Client: The target is the Hpt domain from Faecalibacterium: MNGDYNNVLSRFYDEAMIKRLLGRFIGDTSFRALEQAMAEGDVQAAFNAAHTLRGVCQSLSFTQLCGTLDPITEALRGGNIAAAAADMDKAKREYDVTLSAIRACMEN

The starting nanobody, numbered sequentially along its chain, is: QVQLVESGGGLVQAGGSLRLSCAASGFTVSRYAMYWYRQAPGKEREWVAAIWRDGNRLEYADSVKGRFTISRDNAKNTVYLQMNSLKPEDTAVYYCYVILRGTYWGQGTQVTVSA

Structure prediction before any mutation:
Amino acid sequence: MNGDYNNVLSRFYDEAMIKRLLGRFIGDTSFRALEQAMAEGDVQAAFNAAHTLRGVCQSLSFTQLCGTLDPITEALRGGNIAAAAADMDKAKREYDVTLSAIRACMEN
Amino acid sequence: QVQLVESGGGLVQAGGSLRLSCAASGFTVSRYAMYWYRQAPGKEREWVAAIWRDGNRLEYADSVKGRFTISRDNAKNTVYLQMNSLKPEDTAVYYCYVILRGTYWGQGTQVTVSA
Repeated sequence: MNGDYNNVLSRFYDEAMIKRLLGRFIGDTSFRALEQAMAEGDVQAAFNAAHTLRGVCQSLSFTQLCGTLDPITEALRGGNIAAAAADMDKAKREYDVTLSAIRACMEN
Repeated sequence: QVQLVESGGGLVQAGGSLRLSCAASGFTVSRYAMYWYRQAPGKEREWVAAIWRDGNRLEYADSVKGRFTISRDNAKNTVYLQMNSLKPEDTAVYYCYVILRGTYWGQGTQVTVSA
């Protein structure tokens, strides 16, 4: 887990609430839906998934991933799937790092 | 295992032509959007062209429109980029890219266009 994320979350939530919110992130399917929609060229489905995922990341204060999802979501809002596709590599890396850190935190 | 292998790069004089190939394995190219990107030294990767699952939908960056053509041979599981009227600013490493469950890049092929 990114140490900044842990410090921010613990300032605003009790530990049980934090673990519940992090568990919901692990169970969220929006990133997979975004990948599938991008693979199929379905701009509307991609936008819906990116918008949902961004909202989840905003709620959990995952600032780095949220910052990467912002331009993806806005490109998709404008119908520009190629521009969004360019940023998906970075988003995937950040999502995977975030997910791995959350899982490690939840297991301890 | 998903793999993308680009080939066909090289050195060419301005005004010349090259055809790049992206041989895919581990998935069927006709089921997914496929993309070409390029990266010049010291710059970020930029999108060049896309071919959608419906092979009739082709899109291009403004900087290459009318000069580059993306195409696909489903029997060979290969995507192509025909590059005509090449300019020195087209000099870059060219990458094939696909989004599946995760993102996949090829190793890239160097294109160098001399004045």

Consultant: All the structures and binding outcomes here are computed predictions, and none comes from an assay.

Client: Does Tyr97His, in the binder's CDR3, help or hurt?

Consultant: It hurts predicted binding badly. Tyr97 rests against the target's Ala85 and hydrogen bonds to its backbone. With histidine, no reliable bound pose emerges. The shorter side chain may be unable to reach that backbone.

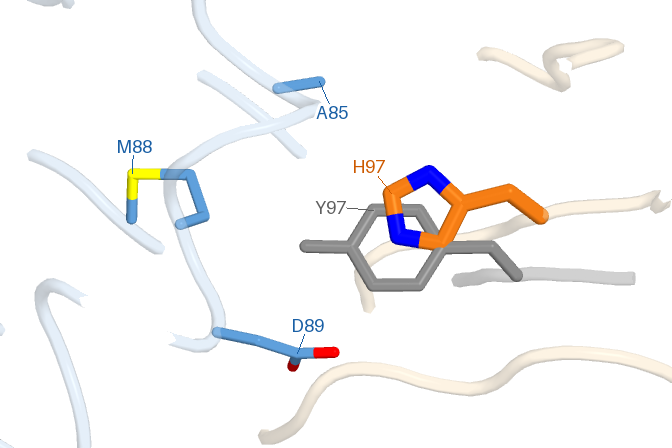
Tyr97His, with the old side chain in gray, the new one in orange, and the target's Ala85, Met88 and Asp89 in blue. Throughout, dashed lines are the polar contacts of just the one model drawn; the description keeps to bonds found in a majority of the models.

Client: Tell me whether the Thr103Leu variant, also in CDR3, gains or loses affinity.

Consultant: It loses a great deal of predicted affinity. Thr103 touches the target's Met88 and Asp89 and hydrogen bonds to the aspartate. Leucine is bulkier and has no hydroxyl, but the variant's placement is too uncertain to say whether shape or chemistry is responsible.

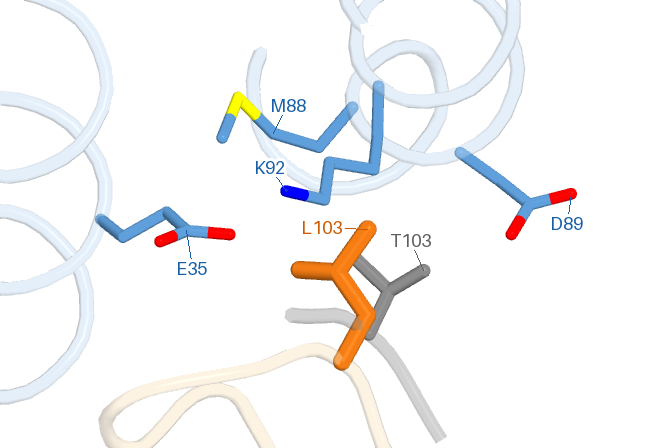
Thr103Leu beside the target's Glu35, Met88, Asp89 and Lys92.

Client: Does Arg101Tyr, in the same loop, favour binding or disfavour it?

Consultant: It strongly disfavours it in the prediction, leaving no dependable pose. Arg101 only grazes the target's Glu35, so its contacts don't explain a loss this large.

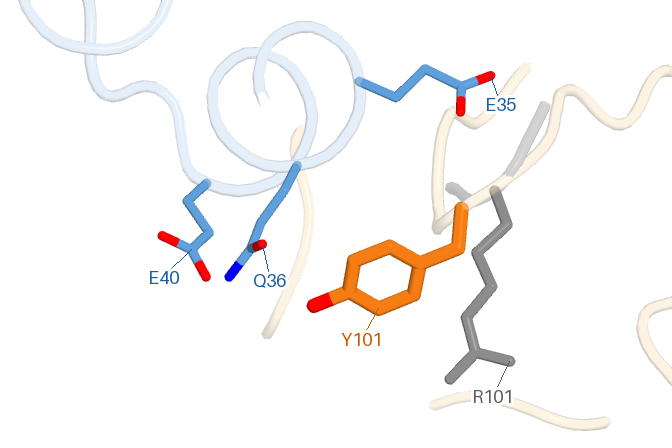
Arg101Tyr with the target's Glu35, Gln36 and Glu40.

Client: Does Ala33Asn/Trp52Tyr, spanning CDR1 and CDR2, help or hurt?

Consultant: It is predicted to hurt severely. Ala33 makes a backbone-to-backbone hydrogen bond with the target's Ala39, while Trp52 lies against the target's Gly41 and Ile81. A smaller ring might cover that patch less well, but the variant can't be placed reliably, and neither mutation can be singled out.

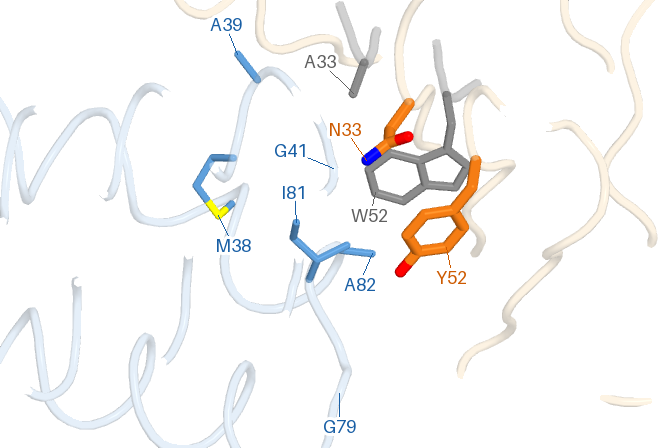
Ala33Asn/Trp52Tyr near the target's Ala39, Gly41 and Ile81.

Client: Does Tyr35Ser/Thr103Val, in CDR1 and CDR3, gain or lose affinity?

Consultant: Its computed affinity falls sharply, and its pose is uncertain. Serine removes the ring that covers the target's Ala82 and Ala85, and valine removes the hydroxyl that bonds to the target's Asp89. Either could contribute.

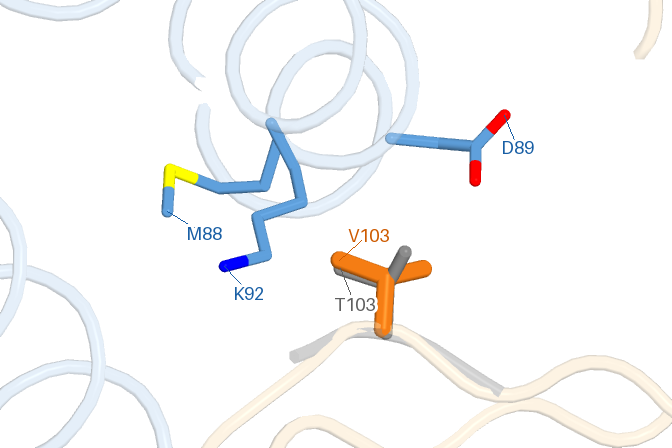
Thr103Val, laid onto the earlier design's pose, with the target's Met88, Asp89 and Lys92.

Client: Is binding favoured or disfavoured by Tyr32Asn/Thr103Leu?

Consultant: Modelled binding is heavily disfavoured, with no convincing pose. In CDR1, Tyr32 leans on the target's Ala39, and asparagine offers less nonpolar surface. But Thr103Leu alone is already very damaging, so this says little about the binder's position 32.

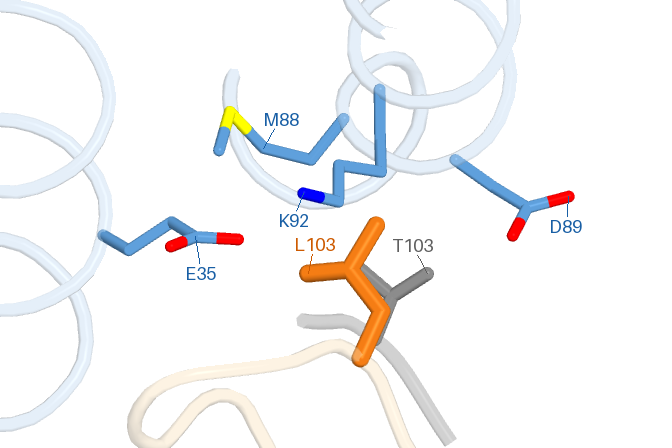
Thr103Leu among the target's Glu35, Met88, Asp89 and Lys92.

Client: Does Arg53Trp in CDR2 help or hurt?

Consultant: It hurts greatly, by prediction. Arg53 lies against the target's Glu40, whereas the tryptophan variant has no trustworthy placement. A flexible, positive side chain plausibly suits that acidic neighbour better than a broad, neutral ring.

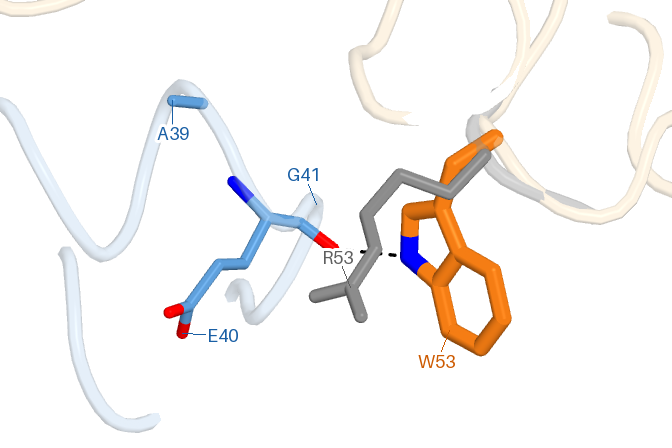
Arg53Trp beside the target's Ala39, Glu40 and Gly41.

Client: Tell me whether Arg101Gly gains or loses affinity.

Consultant: It is expected to lose much of its affinity, and its pose is unclear. Again, the arginine's faint contact with the target's Glu35 doesn't account for that. Arg101 may instead matter to the shape or charge of CDR3.

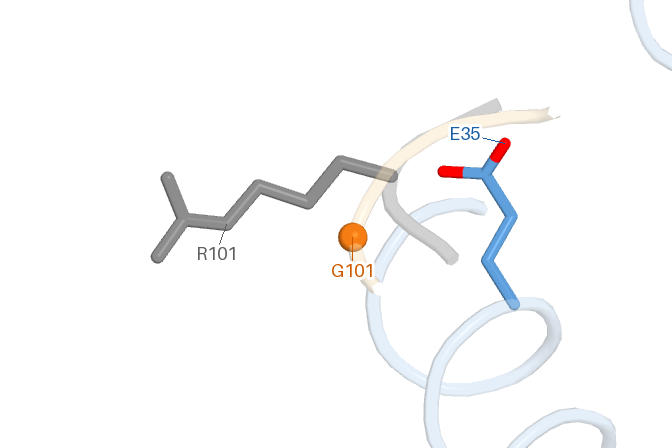
Arg101Gly with the target's Glu35.

Client: Does Thr103Asn favour binding or disfavour it?

Consultant: It disfavours predicted binding by a wide margin. Asparagine could in principle replace threonine's hydrogen bond to the target's Asp89, yet no credible complex results. Polarity alone seems insufficient here.

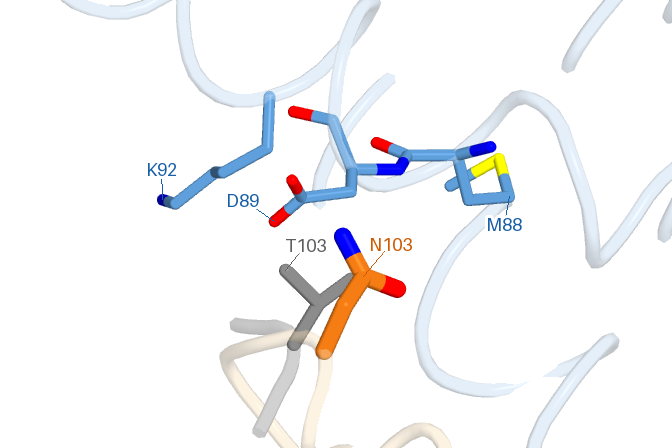
Thr103Asn near the target's Met88, Asp89 and Lys92.

Client: Does Tyr35Arg help or hurt?

Consultant: It hurts modelled binding badly, and the pose becomes unreliable. The tyrosine ring lies over the target's Ala82 and Ala85. Those small, nonpolar helix residues offer nothing to balance a charge, which may be why arginine fares poorly.

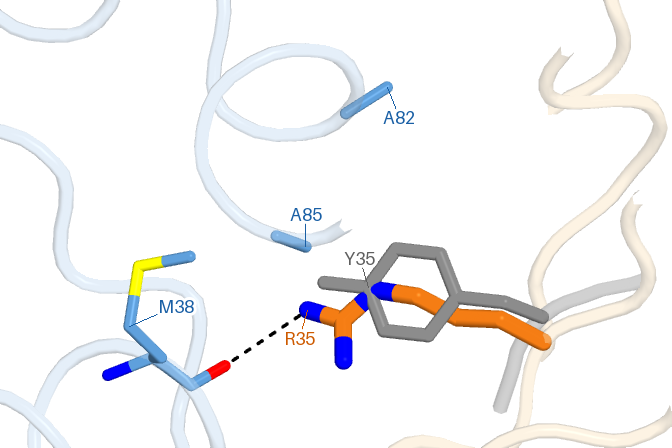
Tyr35Arg with the target's Met38, Ala82 and Ala85.

Client: Does Ile99Tyr, in CDR3, gain or lose affinity?

Consultant: It suffers a large predicted loss. Ile99 nestles among the target's Glu35, Met38, Ala85 and Met88, bridging two helical stretches. Tyrosine is probably too large for that space, though there is no firm pose to confirm it.

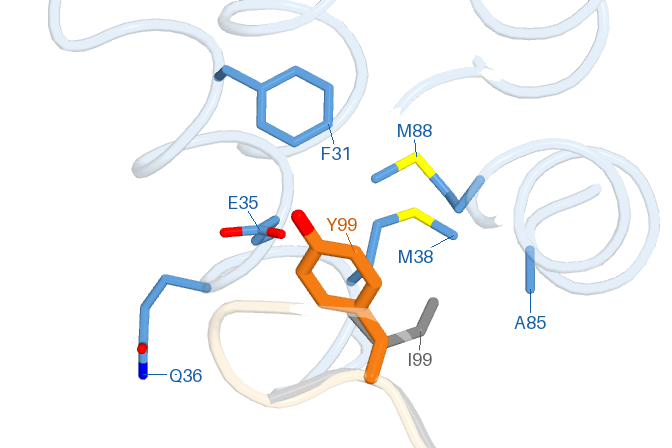
Ile99Tyr, laid onto the earlier design's pose, among the target's Glu35, Met38, Ala85 and Met88.

Client: Does Ile99Phe/Thr103Ile favour or disfavour binding?

Consultant: It is computed to disfavour it strongly, with no settled pose. Both original residues touch the target's Met88, so enlarging them could crowd it, and isoleucine cannot keep threonine's hydrogen bond to the target's Asp89. The two effects can't be separated.

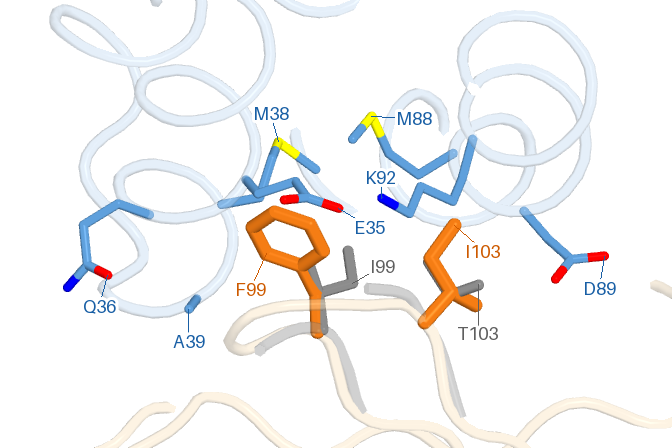
Ile99Phe/Thr103Ile, laid onto the earlier design's pose, with the target's Glu35, Met38, Met88 and Asp89.

Client: Does Tyr35Asn/Tyr97Arg help or hurt?

Consultant: It hurts heavily in the prediction, so the starting nanobody remains the best design so far. Both tyrosines press on the target's Ala85, and Tyr97 also bonds to its backbone. The variant's contacts are uncertain, but it presumably loses that close cover of the helix.

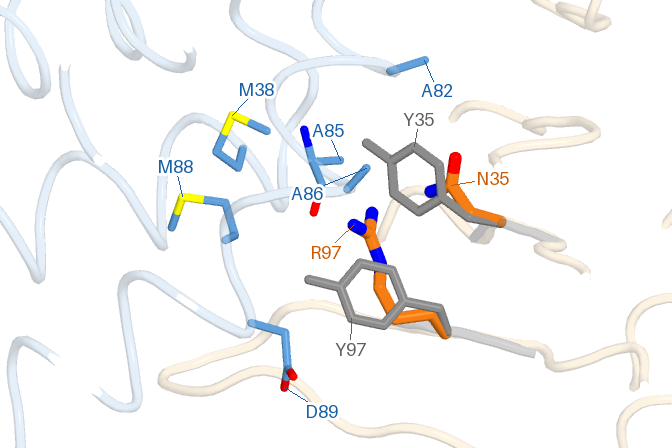
Tyr35Asn/Tyr97Arg, laid onto the earlier design's pose, near the target's Ala82, Ala85, Ala86 and Asp89.

Client: Tell me whether Tyr32Val/Thr103Met gains or loses affinity.

Consultant: It gains predicted affinity and becomes the best design so far, so both mutations carry forward. Val32 keeps the contact with the target's Ala39. Met103 gives up the hydrogen bond to the target's Asp89, but still touches Met88 and Asp89 and now reaches Lys92. Its flexible, unbranched chain may fit along that helix in a way leucine and asparagine cannot, although the credit belongs to the pair of mutations.

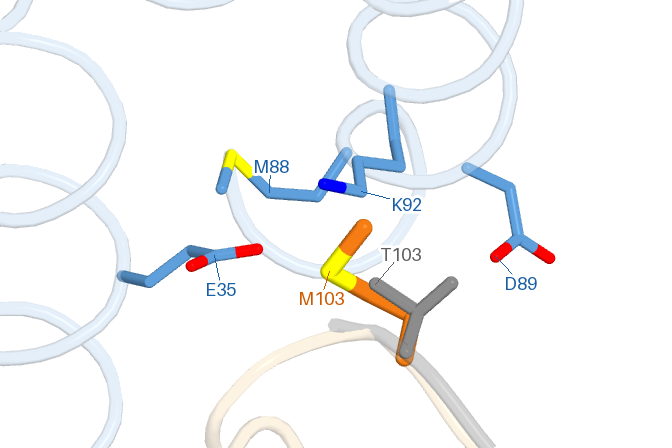
Thr103Met with the target's Glu35, Met88, Asp89 and Lys92.

Client: On that design, does Met103Tyr favour binding or disfavour it?

Consultant: It strongly disfavours modelled binding, so methionine stays. Tyr103 keeps the same target neighbours and adds packing and a hydrogen bond with the target's Glu35. However, the binder's Ile99 loses its contact with that glutamate, Gly102 loses its backbone hydrogen bond to it, and Arg101 no longer rests against the target's Arg32. The ring appears to gain its contacts at the expense of the rest of CDR3.

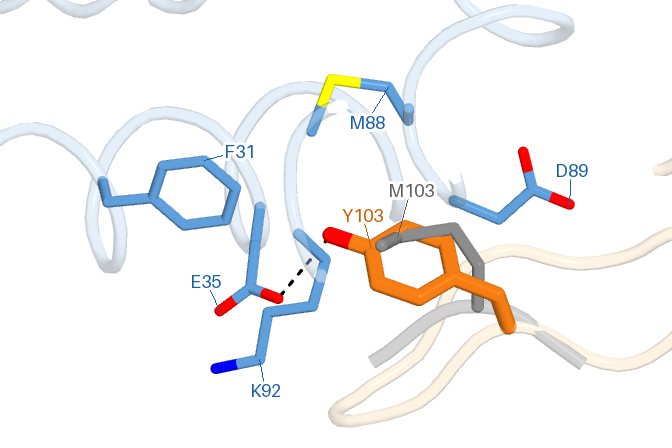
Met103Tyr among the target's Phe31, Glu35, Met88, Asp89 and Lys92.

Client: Does Ala33Leu in CDR1 help or hurt?

Consultant: It helps predicted binding greatly and is kept in the best design so far. Leu33 preserves the backbone hydrogen bond with the target's Ala39 and extends to the target's Ile81. The likely benefit is burying more nonpolar surface while leaving an existing bond intact.

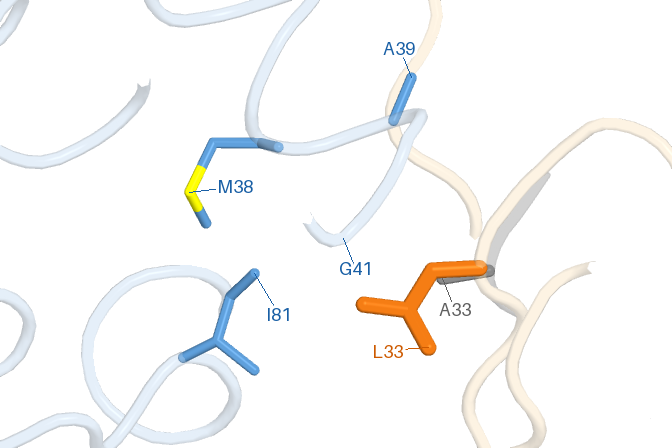
Ala33Leu beside the target's Met38, Ala39, Gly41 and Ile81.

Client: Does Tyr35Phe gain or lose affinity?

Consultant: Neither; predicted affinity is about unchanged, and tyrosine stays. Phenylalanine covers the target's Ala82 and Ala85 just as tyrosine does. Together with the arginine result, this suggests that the ring matters and the hydroxyl adds little.

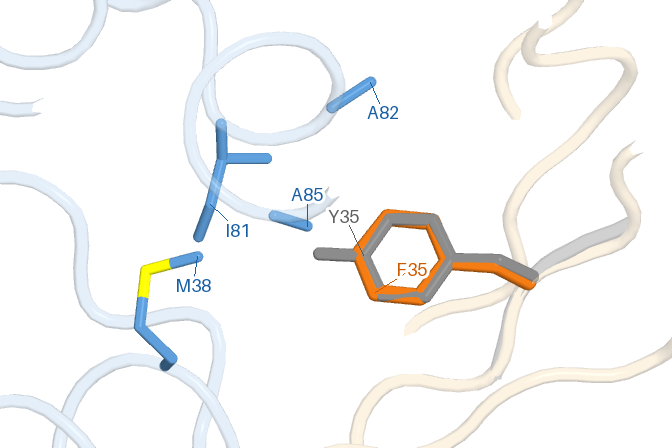
Tyr35Phe with the target's Met38, Ile81, Ala82 and Ala85.

Client: Which design is best overall?

Consultant: Tyr32Val/Ala33Leu/Thr103Met, which has a confidently modelled interface and is predicted to bind far better than the start. Its sequence is: QVQLVESGGGLVQAGGSLRLSCAASGFTVSRVLMYWYRQAPGKEREWVAAIWRDGNRLEYADSVKGRFTISRDNAKNTVYLQMNSLKPEDTAVYYCYVILRGMYWGQGTQVTVSA

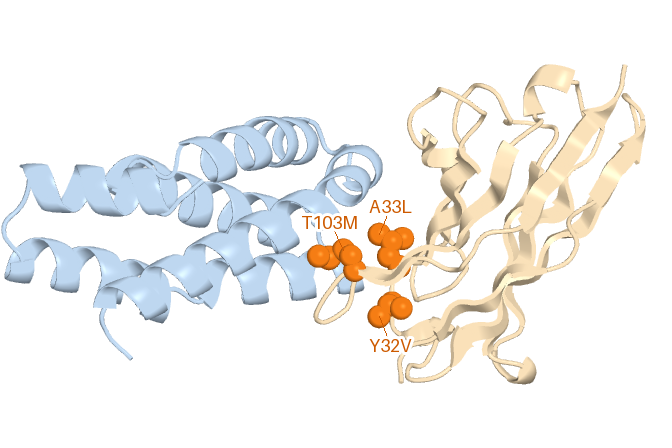
The whole final complex, with the target in pale blue, the binder in pale orange, and the side chains changed by Tyr32Val/Ala33Leu/Thr103Met as orange spheres.

Client: What does this target want from a binder?

Consultant: The predictions favour aromatic rings over the target's small helix residues Ala82, Ala85 and Ala86. The binder supplies Tyr or Phe at 35, Tyr97, and the framework's Tyr37 and Trp47, with Tyr37 and Tyr97 also hydrogen bonding to the target's backbone.

Around these, they favour nonpolar side chains that fit closely: Leu33 and Trp52 against the target's Ile81, and Ile99 between its Met38 and Met88. Flexible Met103 along the target's Met88, Asp89 and Lys92 does well when paired with Val32 on its Ala39. The best design also holds Arg53 beside the target's Glu40, and has hydrogen bonds from the binder's Leu33, Trp52, Gly102 and Trp105 to the target's Ala39, Gly41, Glu35 and Asp89, respectively.

On the binder, the predictions argue against aromatic bulk at 53, 99 or 103, leucine or asparagine at 103, arginine at 35, and histidine at 97. They also favour keeping Arg101, although it ends up near the like-charged Arg32 of the target and its contacts don't explain its value. Above all, they favour added packing that leaves the backbone hydrogen bonds in place.